The target was a Mov34/MPN/PAD-1 family protein from Sphingomonadaceae.

Target sequence: MAVILSSCIKAELLDWASKAGTEEVCGLLLGQGNEVEQAVLTQNVAESRTRHFEIDPKALLAANKASRSGGPQIVGYFHSHPDPVEPVPSDMDIASAANDGRYWLIIGCGEVKAWLPRPDGDGKIEAFEPVAIIEG

Starting nanobody (VHH) binder, numbered sequentially along the chain: QVQLVESGGGLVQPGGSLRLSCVASGFPFSFYQMNWFRQAPGKEREFVAGVLAFVDTTYYADSVKGRFTVSRDDAKNTVYLQMNSLKPEDTGVYYCKRAGYGSGGLLWGQGTQVTVSS

Backbone model:
């Protein structure tokens, strides 16, 4: 399993994360299938932005509306872990994930890593599986 | 205020039925996956059922499959759990949970008690 991500989009993700200081950034990944065509930075509306993220619902509404009008689909989400936290899903990331089949990119320690939530036999998300990033 | 409020619990005999409701407020409900969990005394919360946003795909724990049905009504901001053929092992506090878009967006309701006994 792999996700296609251009060096340009990867650089954008890293830049946004580096400029946010101690706060998590987050947003949407738009495209088709396993290909990320665009990353959209969204407001982190979590109460504790240094430890958590929450994608702004207004951004979800806008992206879904654009998708229905023939624009790119939401293929995934991203968020950052401020230094020194590695780009590995936390227990809270796993607990909050939906079983929607979409990719998660996590930025941390100068890296971008890709993940896919894995449901257990009951359909509850139990882990995030690592996914290879292929430069497209 | 962002919240989830469960209702519909109660005392019921084995083989009986209950329908739980969870009313959401303060967020665009139709965009979020909604899950039901339960917790028996002395045990950890366990997943019961869930329904995805938009496409209404449903998931069930093996222990409830065929007996429970999860559904949603986006016009009423409500998720339901229809529980049929109830067994004593279904006893517990039932919680609804919002998931989907970040660790800061994790939200649980207060729970509703279901007791299945003779």
């Amino acid at each position: 399993m792999a996700v296609i991500l251009s060096s340009c989009i990867k650089a954008e993700l890293l830049d946004w994360a580096s400029k946010a200081g101690t706060e998590e950034v987050c947003g949407l990944l738009l495209g088709q299938g396993n290909e990320v065509e665009q990353a959209v930075l969204t407001q982190n509306v979590a109460e504790s932005r240094t430890r958590h993220f929450e994608i702004d619902p207004k951004a979800l509404l806008a992206a879904n509306k654009a998708s229905r009008s023939g624009g790119p689909q939401i293929v995934g989400y991203f968020h950052s872990h401020p230094d020194p936290v590695e780009p590995v899903p936390s227990d809270m990331d796993i607990a909050s994930a939906a079983n929607d089949g979409r990719y998660w990119l996590i930025i941390g320690c100068g890296e971008v890593k890709a993940w896919l939530p894995r449901p257990d036999g009951d359909g509850k998300i139990e882990a995030f599986e690592p996914v290879a990033i292929i430069e497209g | 205020q962002v919240q989830l409020v469960e209702s519909g619990g109660g005392l019921v005999q084995p083989g009986g039925s209950l329908r739980l409701s969870c009313v959401a407020s303060g967020f665009p409900f139709s965009f979020y996956q909604m899950n039901w969990f339960r917790q028996a005394p002395g045990k950890e919360r366990e997943f019961v059922a869930g329904v995805l946003a938009f496409v209404d795909t449903t998931y069930y724990a093996d222990s409830v499959k065929g007996r429970f049905t999860v559904s949603r009504d986006d016009a009423k901001n409500t998720v339901y759990l229809q529980m049929n053929s109830l067994k004593p092992e279904d006893t517990g506090v039932y919680y609804c949970k919002r998931a989907g878009y970040g660790s800061g967006g994790l939200l649980w309701g207060q729970g509703t008690q279901v007791t299945v006994s003779s």

All structures and binding outcomes reported here were computed, not measured.

In round 1, introducing F31M and L52I into the binder was predicted to leave binding about the same. In CDR1, Met31 lay against target Leu60, Leu61 and Asn64, as Phe31 had, and in CDR2, Ile52 took over the contact of Leu52 with target Asn99. Each mutation exchanged one hydrophobic side chain for another with the same partners, which probably explained the tolerance. The starting design remained the incumbent.

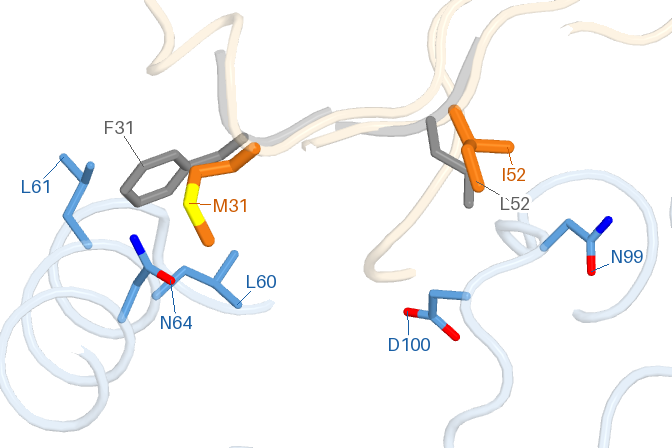
F31M and L52I, with old side chains in gray, new ones in orange, and target Leu60, Leu61, Asn64, Asn99 and Asp100 in blue. Here and below, any dashes link polar atoms that lie close in one sampled model; only those that persist from model to model count as bonds in the text.

Round 2 compared Y32R plus L106V with the incumbent, and predicted binding was far worse. Binder Tyr32 in CDR1 had only grazed target Glu54, Pro57 and Leu60, whereas Leu106 in CDR3 had rested on the target's helical Met92, Ala95 and Ser96. The variant could not be placed reliably, so its contacts were unknown. Valine may have been too short for that patch, or the new charge unwelcome.

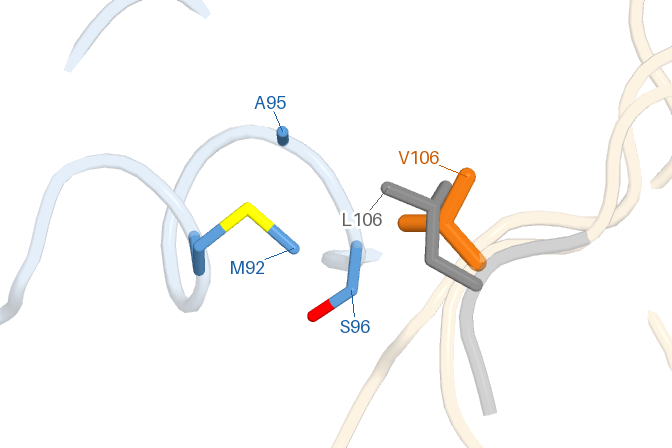
L106V, laid onto the incumbent's pose, with target Met92, Ala95 and Ser96.

Where K97V and Y101W were made in round 3, modelled affinity fell sharply. In the binder's CDR3, Lys97 had hydrogen-bonded to the backbone of target Ala95, while Tyr101 had paired its backbone with target Ile55 and packed against Leu60 and Tyr77. No dependable complex emerged. A valine side chain cannot hydrogen-bond, and tryptophan may have crowded the tyrosine site, but the two effects were not separated.

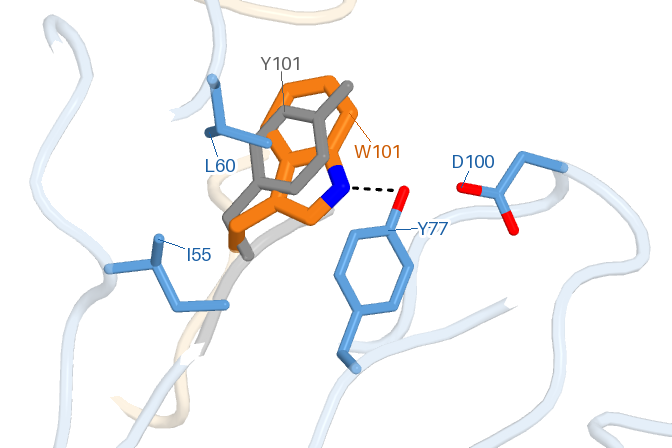
Y101W with target Ile55, Leu60, Tyr77 and Asp100.

In round 4, the interaction between the target and the variant carrying P28A and L106A was predicted to suffer greatly. Binder Pro28 in CDR1 had touched target Pro57, and binder Leu106 had covered target Met92, Ala95 and Ser96. Alanine offers less nonpolar surface at both sites, a plausible cause, although the variant's binding mode was too uncertain to confirm it.

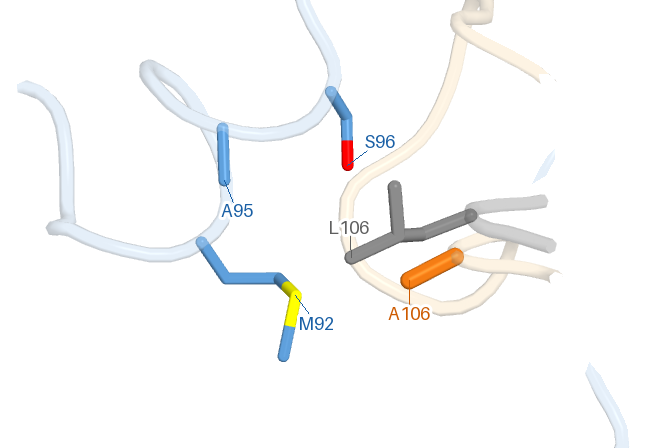
L106A with target Met92, Ala95 and Ser96.

When Y59W and A99S were tested in round 5, they came out ahead of the incumbent in predicted binding. In CDR2, Trp59 kept the packing of Tyr59 against target Asn99 and Gly123 but gave up its hydrogen bond to Asn99. In CDR3, Ser99 brushed target Ser96, Ala97 and Ala98, as alanine had, and also Ala95. Elsewhere, binder Leu52 shifted from target Asn99 to Asp100, and binder Ser103 gained a hydrogen bond to the backbone of target Phe53. The broader indole may have covered the target loops better, though neither mutation was tested alone. Both were carried forward.

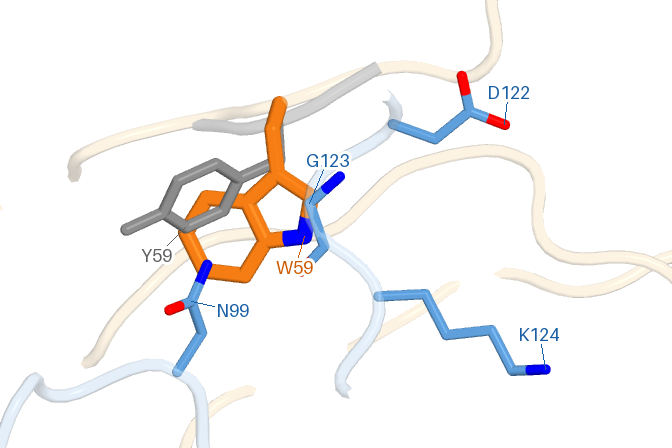
Y59W with target Asn99, Asp122, Gly123 and Lys124.

Applied to the new incumbent in round 6, S99A and S103L strongly disfavored computed binding. The first reversed a change at a lightly contacting position. The second removed CDR3's Ser103, which had hydrogen-bonded to target His52, the Phe53 backbone and Ser96, and packed against His52 and Met92. There was no trustworthy structure for the variant, but leucine lacks a hydroxyl and may have been too large for this closely bonded site.

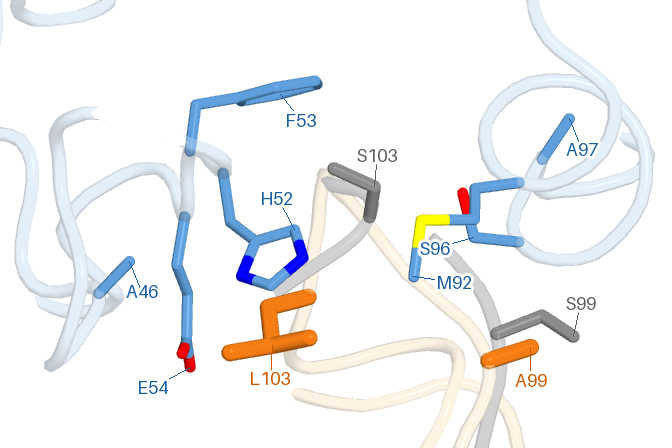
S99A and S103L with target His52, Phe53, Glu54, Met92, Ser96 and Ala97.

In round 7, introducing S99G and G105L was predicted to weaken binding severely. Both CDR3 residues had made only glancing contact, Ser99 with target Ala95 through Ala98 and Gly105 with target Phe53 and Glu54. Those contacts did not explain the loss, and the variant had no reliable placement. Because glycine permits unusual backbone angles, adding one and removing another may have disturbed the loop's shape.

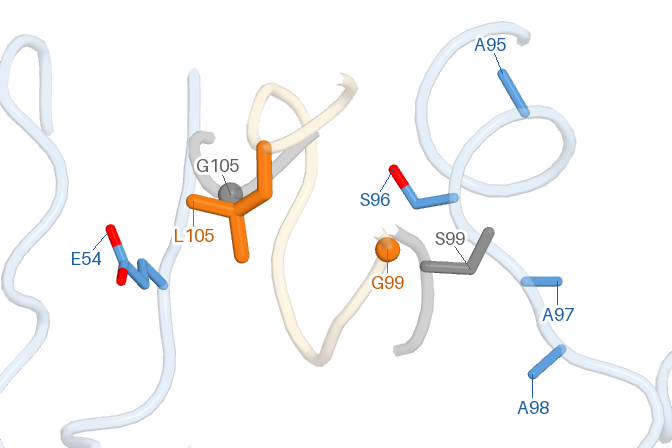
S99G and G105L with target Glu54, Ala95, Ser96, Ala97 and Ala98.

Round 8 set L52I plus L106I against the incumbent, and predicted binding was roughly equivalent. Binder Ile52 kept the contact with target Asp100 and added Asn99, while binder Ile106 held target Ala95 and Ser96 but lost Met92. Among other shifts, binder Gly102 lost its backbone hydrogen bond to target Ser96. Isoleucine preserves the size and hydrophobicity of leucine, and the gains and losses apparently balanced. Neither mutation was adopted in this round.

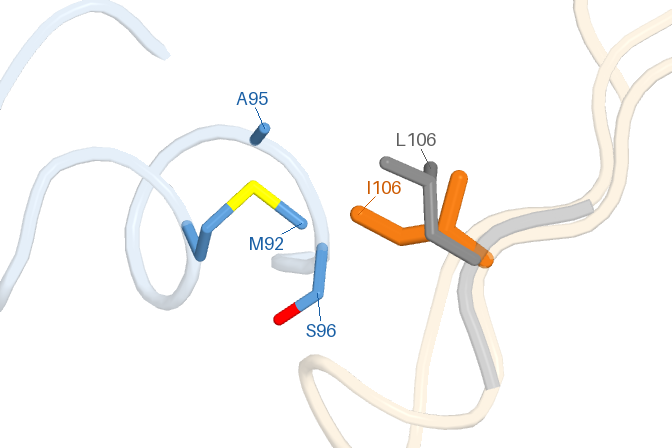
L106I with target Met92, Ala95 and Ser96.

Where S103P was made in round 9, modelled affinity was preserved. Binder Pro103 lost the serine's hydrogen bonds, and neighboring Gly102 lost its bond to target Ser96. However, the ring packed against target Phe53 and Asp93 as well as His52 and Met92. Compact packing seemed able to substitute for polar bonding here, so the hydroxyl was not essential. The incumbent was retained.

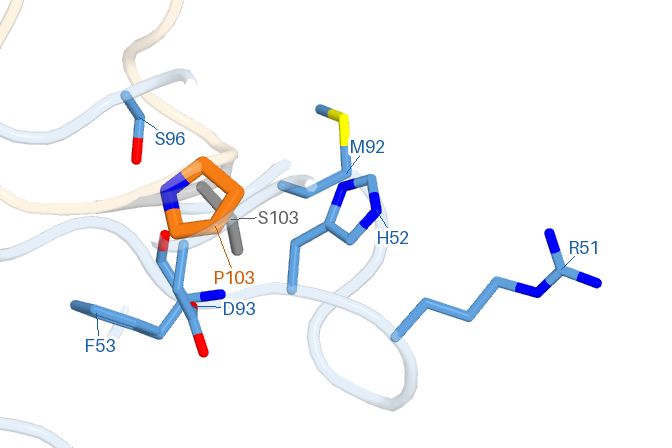
S103P with target Arg51, His52, Phe53, Met92, Asp93 and Ser96.

In round 10, the target's computed interaction with the Q33P and Y101H variant suffered heavily. Gln33 in CDR1 had contacted target Ala98 and hydrogen-bonded to the Asn99 backbone, and binder Tyr101 had lain against target Leu60 and Tyr77. The new contacts could not be established. Proline removes the side-chain amide and constrains the backbone, while histidine offers a smaller, more polar ring, so either could have been responsible.

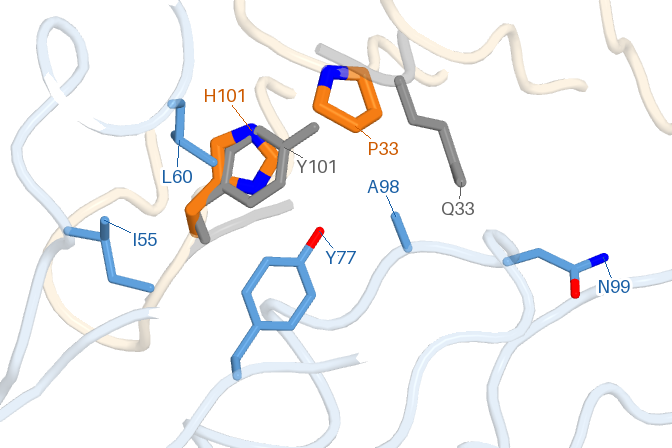
Q33P and Y101H with target Ile55, Leu60, Tyr77, Ala98 and Asn99.

Tested alone in round 11, F31T came out ahead of the incumbent in predicted binding. Binder Phe31 had spanned the target's helical Leu60, Leu61 and Asn64, whereas Thr31 touched only Leu61. The gains lay elsewhere: binder Tyr32 now hydrogen-bonded to target Glu54 and packed against Pro57, and binder Gly100 added a main-chain hydrogen bond with target Ala98. The smaller side chain may have let CDR1 and CDR3 settle more favorably, consistent with the lack of gain when the still bulky methionine was tried in round 1. F31T was carried forward.

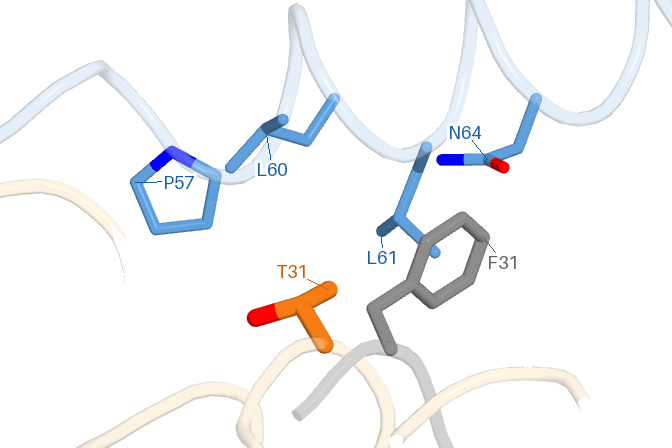
F31T with target Pro57, Leu60, Leu61 and Asn64.

Applied to that incumbent in round 12, Y101R strongly disfavored predicted binding. Binder Tyr101 had sat among target Ile55, Leu60 and Tyr77, with its backbone bonded to that of Ile55, and the arginine variant yielded no credible complex. This single mutation tied the loss to position 101. A flexible, charged side chain was probably a poor replacement for an aromatic ring on this largely hydrophobic surface.

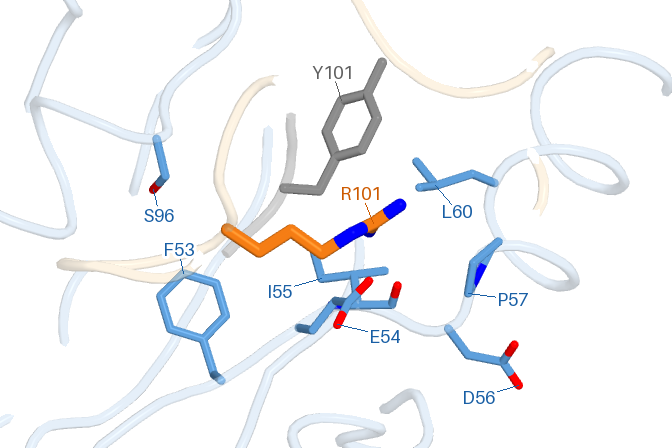
Y101R, laid onto the incumbent's pose, with target Phe53, Glu54, Ile55, Asp56, Pro57, Leu60 and Ser96.

In round 13, introducing G100V and L106Q was expected to weaken binding greatly. Gly100 in CDR3 had formed main-chain hydrogen bonds with target Ser96 and Ala98, and binder Leu106 had packed against target Met92, Ala95 and Ser96. The variant's position on the target was unresolved. Valine could have obstructed the close backbone approach, and glutamine could have been too polar for the leucine site.

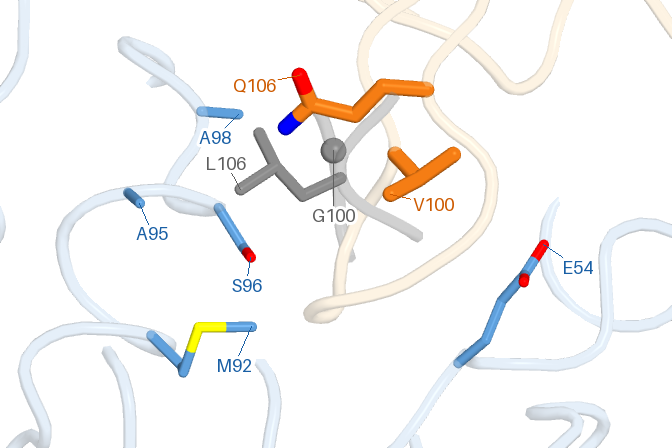
G100V and L106Q with target Glu54, Met92, Ala95, Ser96 and Ala98.

Round 14 compared S103T plus L106I with the incumbent, and predicted binding was better. Binder Thr103 kept the serine's hydrogen bonds to target His52 and the Phe53 backbone, and extended its packing from Met92 to His52 and Asp93. Binder Ile106 met the same target residues as leucine had. Among other changes, binder Trp59 gained a hydrogen bond to the backbone of target Gly123, while binder Gly102 lost its bond to target Ser96. Threonine's added methyl group was a plausible source of the gain, since L106I had been part of a neutral pair in round 8, but S103T was not isolated. Both mutations were carried forward.

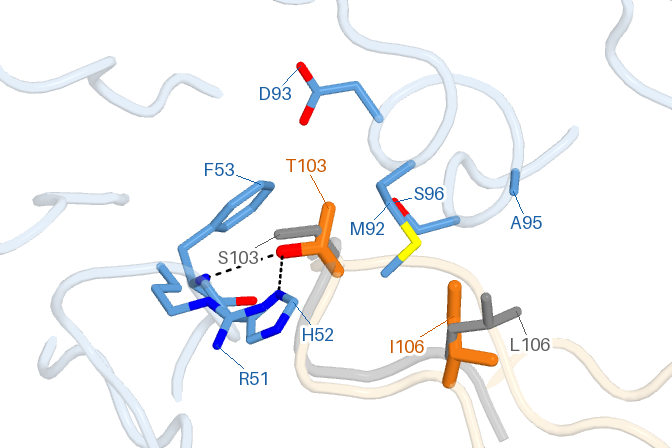
S103T and L106I with target His52, Phe53, Met92, Asp93, Ala95 and Ser96.

Where Y32G and T103Q were made in round 15, computed affinity dropped steeply. Binder Tyr32 had bonded to target Glu54 and rested on Pro57, and binder Thr103 had fitted among target His52, Phe53, Met92 and Asp93. No reliable arrangement was found for the variant. Losing the tyrosine side chain, forcing a longer glutamine into the threonine site, or both may have caused the drop.

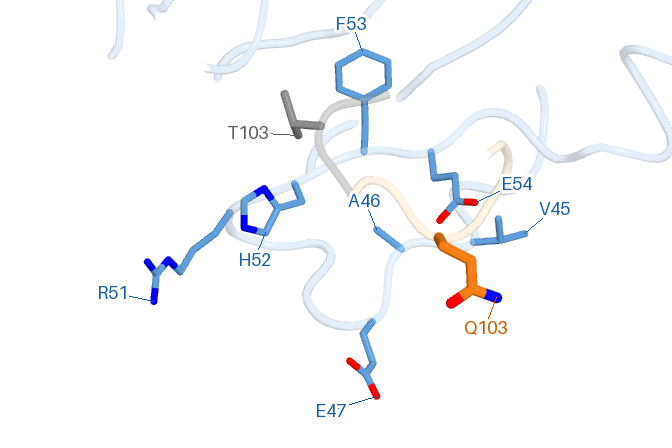
T103Q, laid onto the incumbent's pose, with target Ala46, Arg51, His52, Phe53 and Glu54.

In round 16, the interaction between the target and the W59M and S99R variant was predicted to suffer badly. Binder Met59 still touched target Asn99 but lost the tryptophan's packing and hydrogen bond at Gly123. Binder Arg99 kept the serine's contact with target Ser96 and added hydrogen bonds to the Ile94 and Ala97 backbones. However, binder Gly100 lost its main-chain bond with target Ser96, and framework Phe47 and Ala61 lost their packing against target Asp122. These losses apparently outweighed the new bonds, and the incumbent stood.

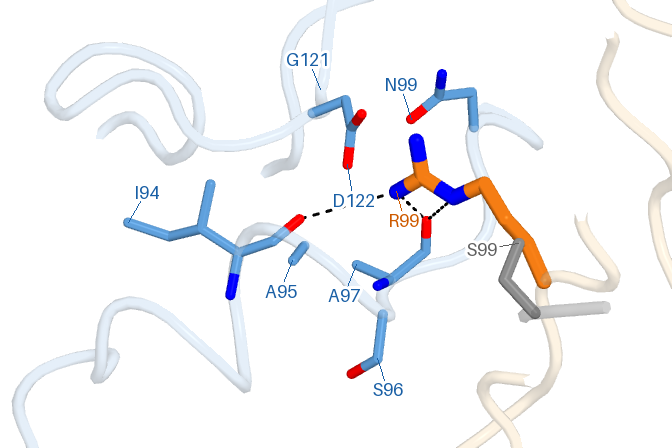
S99R with target Ile94, Ala95, Ser96, Ala97, Asn99 and Asp122.

The best design overall came from round 14. It carried F31T, Y59W, A99S, S103T and L106I, had a confidently modelled interface, and was predicted to bind far better than the starting nanobody.

Final sequence: QVQLVESGGGLVQPGGSLRLSCVASGFPFSTYQMNWFRQAPGKEREFVAGVLAFVDTTWYADSVKGRFTVSRDDAKNTVYLQMNSLKPEDTGVYYCKRSGYGTGGILWGQGTQVTVSS

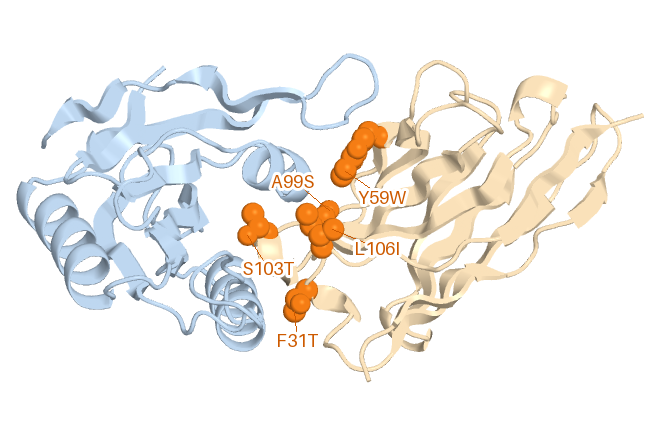
The whole final complex, with the target in pale blue, the binder in pale orange, and side chains that differ from the start as orange spheres.

Overall, the predictions favored a binder whose CDR3 lay backbone to backbone with the target: Gly100 with target Ser96 and Ala98, Tyr101 with target Ile55, and Thr103 and Gly104 with target Phe53. They favored tyrosine at 101 against target Leu60 and Tyr77, a compact residue at 103 (threonine in the best design), and leucine or isoleucine at 106 over target Met92, Ala95 and Ser96. Binder Lys97 bonded to the backbone of target Ala95, and binder Arg98, which was never varied, formed a salt bridge with target Glu54.

Around this core, the preferred design had a small threonine at 31, Tyr32 and Gln33 hydrogen-bonding to target Glu54 and the Asn99 backbone respectively, and tryptophan at 59 across target Asn99 and Gly123. Binder position 52 accepted leucine or isoleucine. The predictions argued most directly against arginine at 101. On the weaker evidence of paired mutations, they also discouraged tryptophan or histidine there, bulky replacements for Ser99, Gly100 or Gly105, long side chains at 103, smaller or polar ones at 106, and loss of the hydrogen-bonding side chains at binder positions 32, 33, 59 and 97.